# Side chain by side chain: a nanobody against a bacterial cupin

A glutamate on a β-strand, with a lysine close by, stands out on the surface considered here, a patch of strands bordered by loops. The target is a bacterial cupin type-2 domain-containing protein, and the binder is a nanobody (VHH).

Target sequence: MSRLTTAAMLLLAAGTAHAQQTPPAAHVTPLMTKALADYPGKEGVMITVEYPPGGESQVHQHNAHAFVYVLEGSIVMGVRGGKTVTLTPGQTFYEGPDDIHTVSRNASVTNPAKFLVVLMKNSGEPISKPVH

Starting nanobody: QVQLVESGGALVQPGGSLRLSCAASGFTFSRSFMRWYRQAPGKEREWVAGIVPGNGNTSYEDSVKGRFTISRDDARNTVYLQMNSLKPEDTAVYYCAKESLDPNSPEPQYWGQGTQVTVSS

Backbone model:
């Protein structure tokens, strides 16, 4: 009985960690791919990204030139060492090949957001990479 | 879990034709950006062709333009590579892959075990 050690250790750790893990997932739709004949080894890729309310992306890198145009709602964008900005429809954001995308989220917890991304990148490389 | 299974690789003569297939499962294929890659002995894997969902939006590496055609059958969850006018330089293991487009899921690109294409007389 002196080892009713009991309960306290497990309940505290498990409950807290679980509550914070999963923002709602983005919905990404590929629209276009084009090999850029005048830029050997390069391609353009066009996608849309939809964030549900409260949605966000993990810290990542594109190894690409990425041009963002907001279609609906509002998003928060930022790269490491740069300003974090809130963008509304018609506003743009640029992310370069060496940038680490540290903030990409829906600015709203109640309304969805949608934006267009055009990437110019090396042909056949993944659009996103995790950062170490 | 994503699975990609390539098939249809064979030995063919120069100038011949071959059709590769890639059966896909474990993801929503009809909404996915699919690619073919190839790897010749002693070389790095190189991109060959890509196809987005919908009608006919495709792209090709310069050396295969006009000879290779990528296509998809969303009802069968299968992507194809029709290869015409084959050259010895096309000899490689061919892989299909699913492009990761989800910033919230920074998973590595998935690809199968590949299928061998050999072009020789």
């Amino acid at each position: 009985m002196s080892r009713l050690t009991t309960a306290a250790m497990l309940l505290l750790a498990a409950g807290t960690a679980h509550a914070q893990q999963t923002p709602p997932a983005a919905h990404v739709t590929p629209l276009m791919t084009k090999a850029l004949a005048d830029y050997p080894g390069k391609e353009g890729v066009m996608i849309t990204v939809e964030y549900p309310p409260g949605g966000e992306s993990q810290v990542h890198q594109h190894n690409a030139h990425a041009f963002v145009y907001v279609l609906e709602g509002s998003i928060v964008m930022g790269v490491r060492g740069g300003k974090t900005v809130t963008l509304t429809p018609g506003q743009t954001f640029y992310e370069g090949p060496d940038d680490i995308h540290t903030v990409s989220r829906n600015a709203s917890v109640t309304n969805p957001a949608k934006f267009l991304v055009v990437l110019m990148k090396n042909s056949g490389e993944p659009i996103s990479k995790p950062v170490h | 879990q994503v699975q990609l299974v390539e098939s249809g690789g064979a030995l063919v003569q120069p100038g011949g034709s071959l059709r590769l297939s890639c059966a896909a499962s474990g993801f929503t294929f009809s909404r996915s950006f699919m690619r073919w890659y190839r790897q010749a002995p002693g070389k790095e894997r190189e991109w060959v062709a890509g196809i987005v969902p919908g009608n006919g939006n495709t792209s090709y590496e310069d050396s295969v333009k006009g000879r290779f055609t990528i296509s998809r059958d969303d009802a069968r969850n299968t992507v194809y590579l029709q290869m015409n006018s084959l050259k010895p330089e096309d000899t490689a293991v061919y892989y299909c892959a699913k492009e990761s487009l989800d910033p919230n899921s920074p998973e590595p690109q998935y690809w199968g075990q590949g299928t061998q294409v050999t072009v020789s007389s």

However plausible they look, all structures and binding effects described here are computed, not measured. Residues are numbered sequentially along each chain, without an antibody numbering scheme. Each design makes one substitution in the parent, the best design up to that point, and is compared with it.

## 1. R31S

R31S, in CDR1, reduces predicted binding. The parent's R31 lies against target H27 and hydrogen-bonds to it, while the serine design cannot be placed reliably on the target. Losing that contact may be what costs this parent, which keeps its arginine.

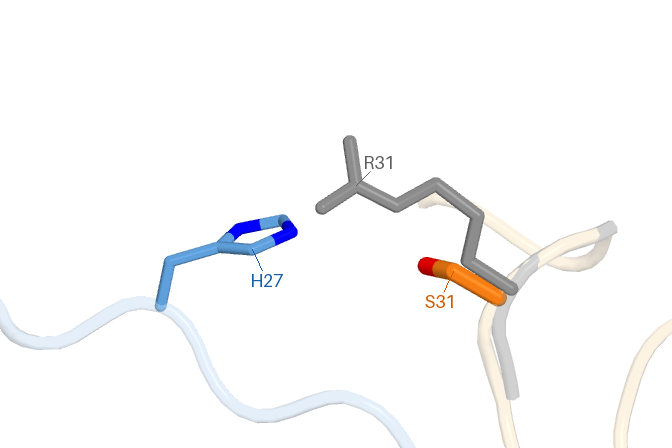
R31S near target H27, overlaid on the parent's pose, with the old side chain in gray, the new one in orange and the target in blue. The close-ups each come from a single predicted structure, whose polar contacts are dashed; some don't hold up in repeat predictions, and the text doesn't count them.

## 2. V52L

Predicted binding is reduced by V52L in CDR2. The valine rests on target strand residues M32 and T33, and with leucine no dependable pose emerges. Both side chains are hydrophobic, so leucine's extra length or different branching is the likely problem. V52 stays.

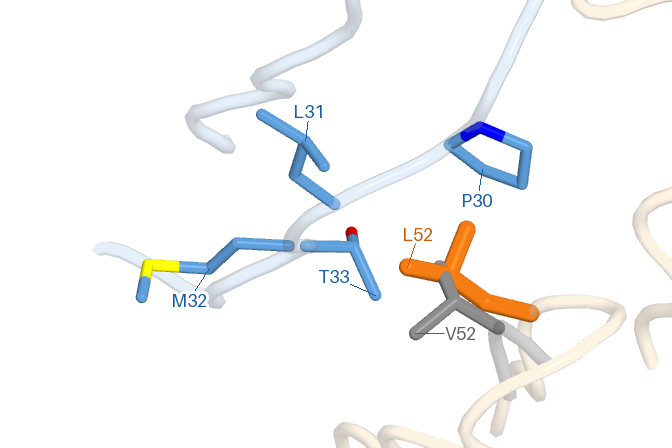
V52L beside target P30, L31, M32 and T33.

## 3. N57G

With N57G, also in CDR2, predicted binding improves. The asparagine touches target M32 and hydrogen-bonds to the backbone of T33. Glycine only grazes T33, but its binder neighbour G56 gains a backbone-to-backbone hydrogen bond with that residue. Glycine's conformational freedom probably lets the loop settle against the strand. This design becomes the parent.

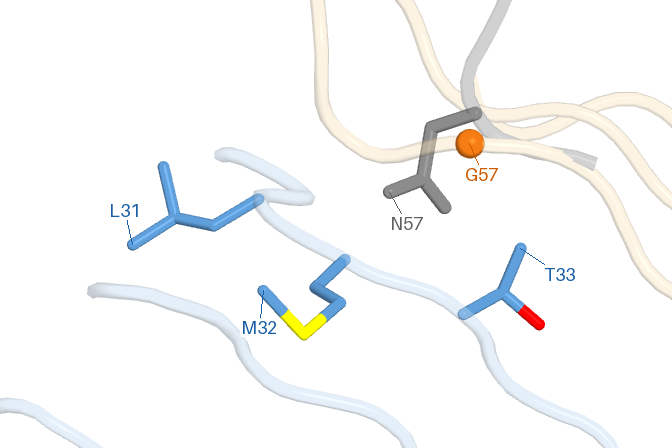
N57G alongside target L31, M32 and T33.

## 4. S59F

The CDR2 substitution S59F greatly reduces predicted binding. In the parent, S59 hydrogen-bonds to target T33 and sits against K34 and A35. The phenylalanine design has no trustworthy pose, plausibly because the ring cannot replace the hydroxyl's bond and needs much more room. The serine is retained.

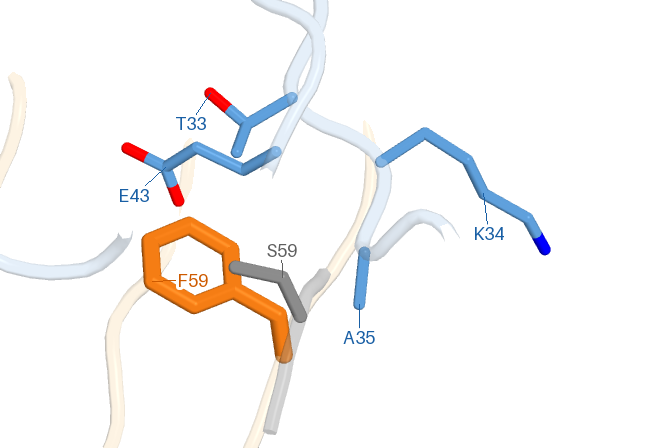
S59F with target T33, K34, A35 and E43.

## 5. N104Y

In CDR3, N104Y leaves predicted binding sharply reduced. The parent's N104 hydrogen-bonds to the backbone of target loop residues E56, S57 and Q58, and to the S57 side chain. With tyrosine, the nanobody's placement becomes uncertain. A bulky ring presumably cannot reproduce the bonding of a compact amide, and the substitution is dropped.

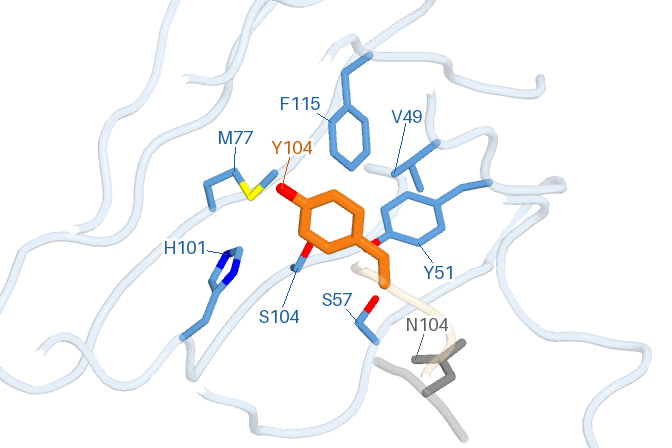
N104Y overlaid on the parent's pose, with target residues including Y51, S57 and H101.

## 6. V52N

Predicted binding is much reduced with V52N. In the current parent, this CDR2 valine lies along the target strand from P30 to T33, whereas the asparagine design finds no convincing pose. Asparagine is similar in size but polar. Together with the leucine result, this suggests that both shape and hydrophobicity matter, and valine remains.

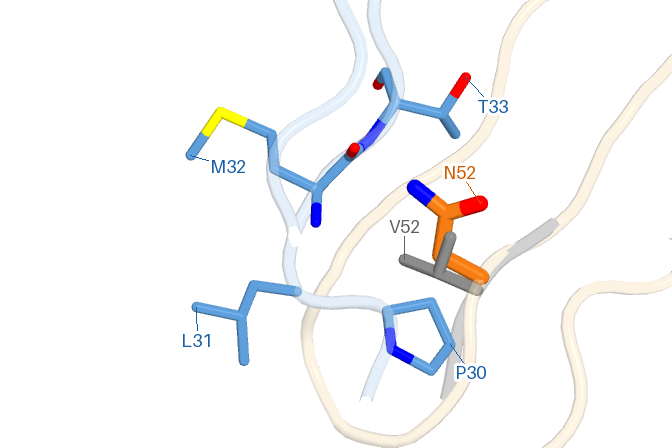
V52N overlaid on the parent's pose, next to target P30 through T33.

## 7. N104G

N104G reduces predicted binding. The asparagine's hydrogen bonds to the target's E56–Q58 loop give way to a glancing contact with Q58. Next door, binder P103 loses its contact with target H60 and gains a backbone hydrogen bond to target S128, which apparently does not compensate. Removing the side chain costs less than installing tyrosine, but the parent keeps N104.

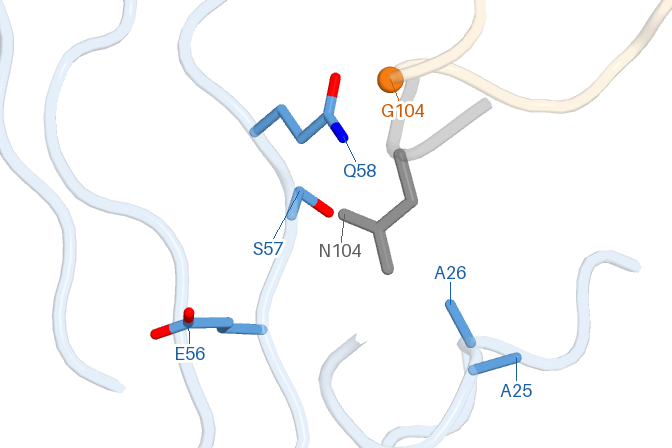
N104G among target A25, A26, E56, S57 and Q58.

## 8. E107P

The CDR3 substitution E107P improves predicted binding. Neither the glutamate nor the proline touches the target consistently, so contacts do not explain the result. One possibility is that proline, by restricting the backbone, steadies CDR3 in a useful shape. E107P is carried forward with N57G.

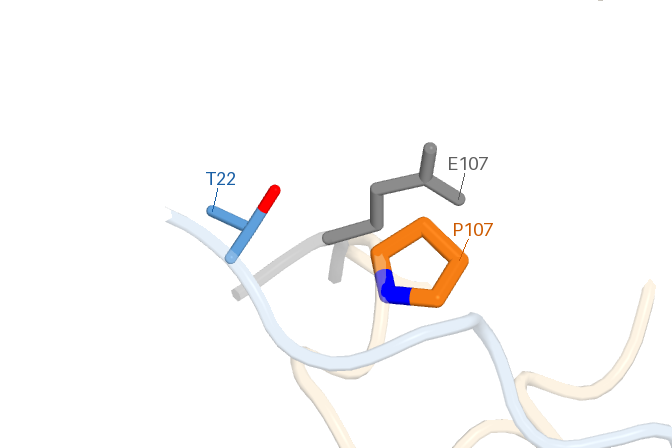
E107P shown with target T22.

## 9. R35W

With R35W in CDR1, predicted binding is strongly reduced. The parent's R35 forms a salt bridge with target E43 and touches G124, despite lying near the like charge of target K121. The tryptophan design yields no reliable complex. Lost charge pairing and added bulk could both contribute, and this design cannot separate them. R35 is kept.

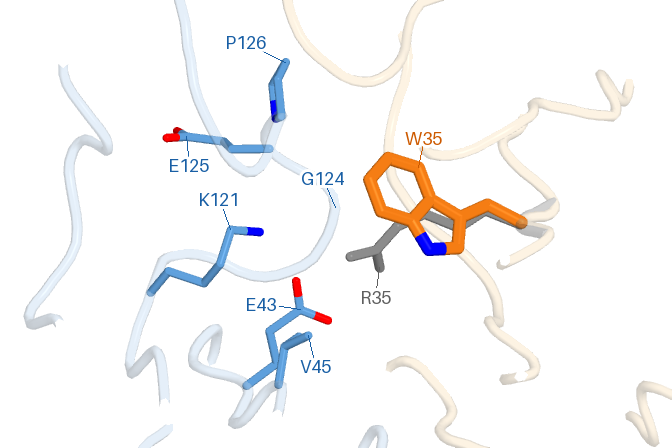
R35W overlaid on the parent's pose, amid target E43, V45, K121 and G124 through P126.

## 10. Q109F

Predicted binding improves with Q109F in CDR3. Where glutamine only brushes target P126, phenylalanine lies against both E125 and P126, and binder P108 now meets P126 too. Aromatic rings often stack well on proline, which may account for the gain. Q109F joins the parent.

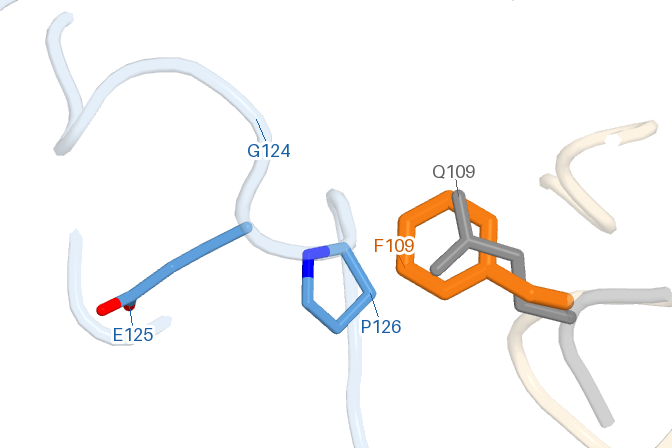
Q109F beside target G124, E125 and P126.

## 11. P103I

P103I, in CDR3, leaves predicted binding essentially unchanged. The proline rests on target H60, and isoleucine keeps that contact while also reaching S57. Either nonpolar side chain seems adequate, a reminder that an extra contact need not bring a benefit. The parent retains proline.

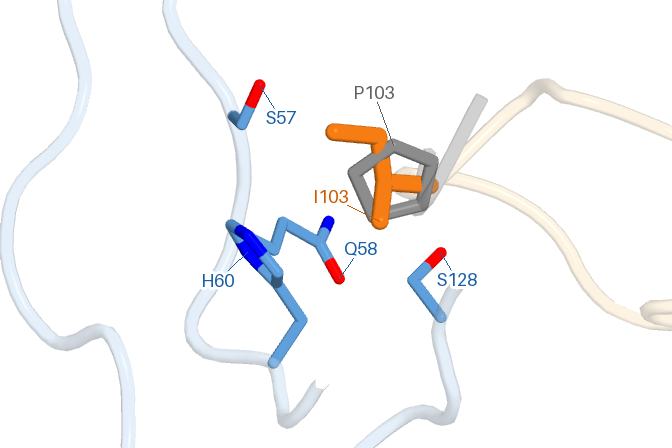
P103I with target S57, Q58, H60 and S128.

## 12. N104R

For N104R, predicted binding is reduced. In this parent, N104 hydrogen-bonds to the backbone of target E56 and Q58 and touches S57 and Q58. Arginine keeps the E56 bond and reaches the backbone of target P23, but gives up the Q58 bond and the S57 contact. The short amide appears to match this loop better than tyrosine, glycine or arginine, and it stays.

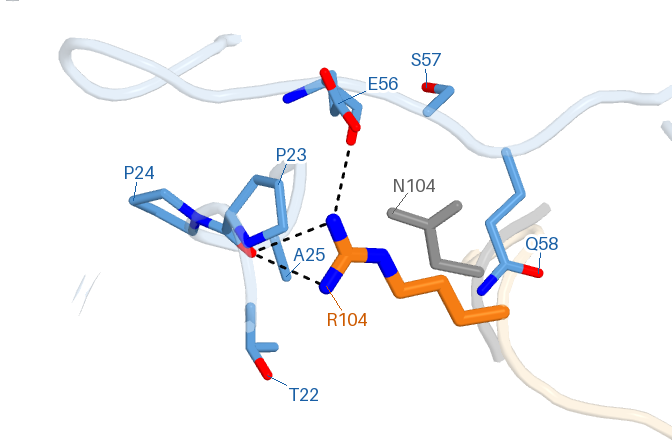
N104R with target T22 through A25 and E56 through Q58.

## 13. R31S

Made in the current parent, R31S leaves predicted binding about the same. R31 now only skims target H27 and P30, and serine just skims P30. In design 1 the arginine had a hydrogen bond to lose, which probably explains the difference: a substitution's effect can depend on the rest of the binder. R31S is not carried forward.

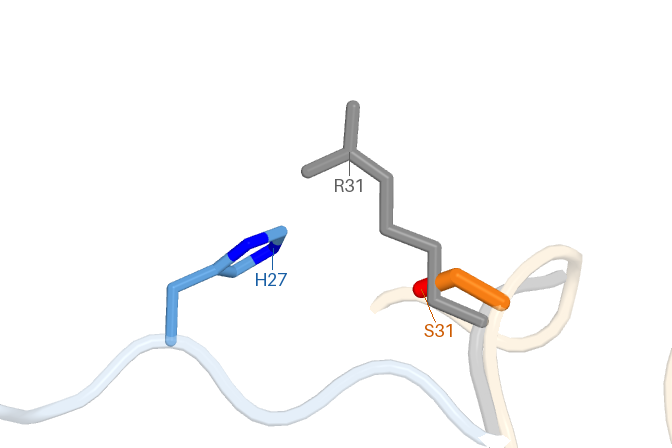
R31S in the current parent, near target H27.

## 14. R35S

R35S greatly reduces predicted binding. Serine cannot form the parent's salt bridge to target E43, and the design has no well-defined pose. Since a small replacement is heavily penalized just as a large one is, loss of the charge pair is the simplest shared explanation. The arginine remains.

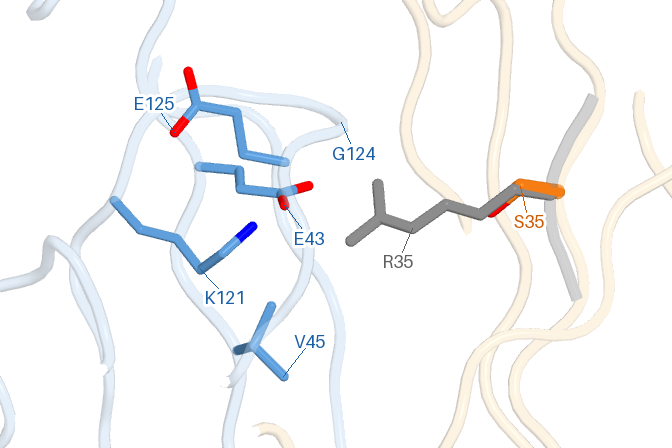
R35S overlaid on the parent's pose, with target E43, V45, K121, G124 and E125.

## 15. F109Y

Adding a hydroxyl through F109Y reduces predicted binding. Tyrosine still lies on target P126 and hydrogen-bonds to the backbone of G124 and E125, but it loses phenylalanine's packing against E125. The new bonds may not repay that loss and the cost of stripping water from the hydroxyl. The parent keeps F109.

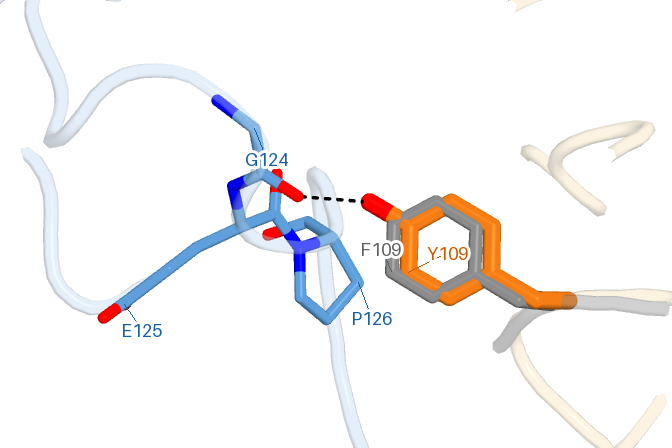
F109Y next to target G124, E125 and P126.

## 16. F33W

Predicted binding is reduced with F33W in CDR1. Phenylalanine covers target P30, T33 and V45, and tryptophan extends that footprint to E43 and I127. Binder V52 also gains a contact with target L31.

However, binder R35 trades its salt bridge to E43 for hydrogen bonds to the backbone of target G124 and E125, and binder S59 loses both its bond and its packing with target T33. The larger ring seems to gain contacts at its neighbours' expense, and F33 stays.

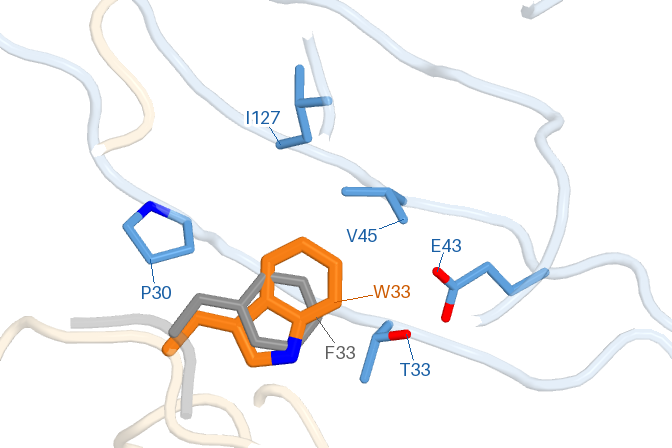
F33W among target P30, T33, E43, V45 and I127.

## The best design and what the target wants

The top-ranked design is N57G/E107P/Q109F, from design 10. Its predicted binding is greatly improved over the start, and its interface is modelled with confidence.

Final sequence: QVQLVESGGALVQPGGSLRLSCAASGFTFSRSFMRWYRQAPGKEREWVAGIVPGNGGTSYEDSVKGRFTISRDDARNTVYLQMNSLKPEDTAVYYCAKESLDPNSPPPFYWGQGTQVTVSS

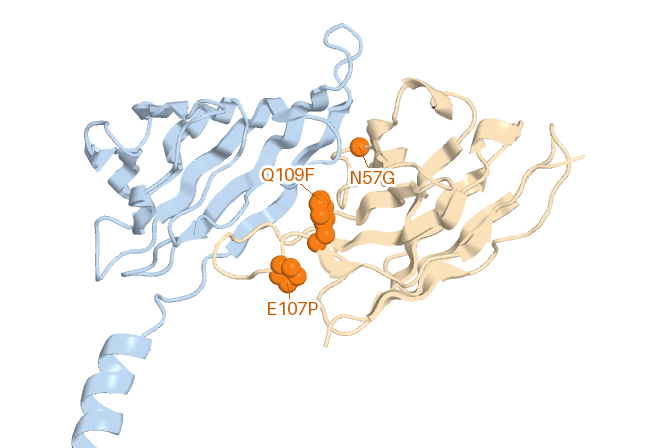
The whole final complex, with the target in pale blue, the binder in pale orange and side chains that differ from the start as orange spheres.

On the target's strands, the predictions favor arginine at binder position 35 to pair with target E43, and phenylalanine at 33 to cover target P30, T33 and V45. In CDR2 they favor a compact hydrophobic valine at 52, a small hydrogen-bonding serine at 59, and glycine at 57, which appears to let binder G56 bond to the target backbone.

Along the target's loops, they favor asparagine at binder position 104 for the backbone of target E56 and Q58, and phenylalanine at 109 for target E125 and P126. Proline is preferred to glutamate at binder position 107, despite making no steady contact. Binder Y37, W47, P53, E99, L101 and P108 also line the interface but are untested, while positions 31 and 103 tolerate serine and isoleucine, respectively, in the final background.

The predictions argue against removing the binder's charge at 35, adding bulk at 33, 52 or 59, making 52 polar, replacing the amide at 104, or adding a hydroxyl to the ring at 109. They give little reason to pursue extra contacts at the cost of the salt bridge or the existing hydrogen bonds.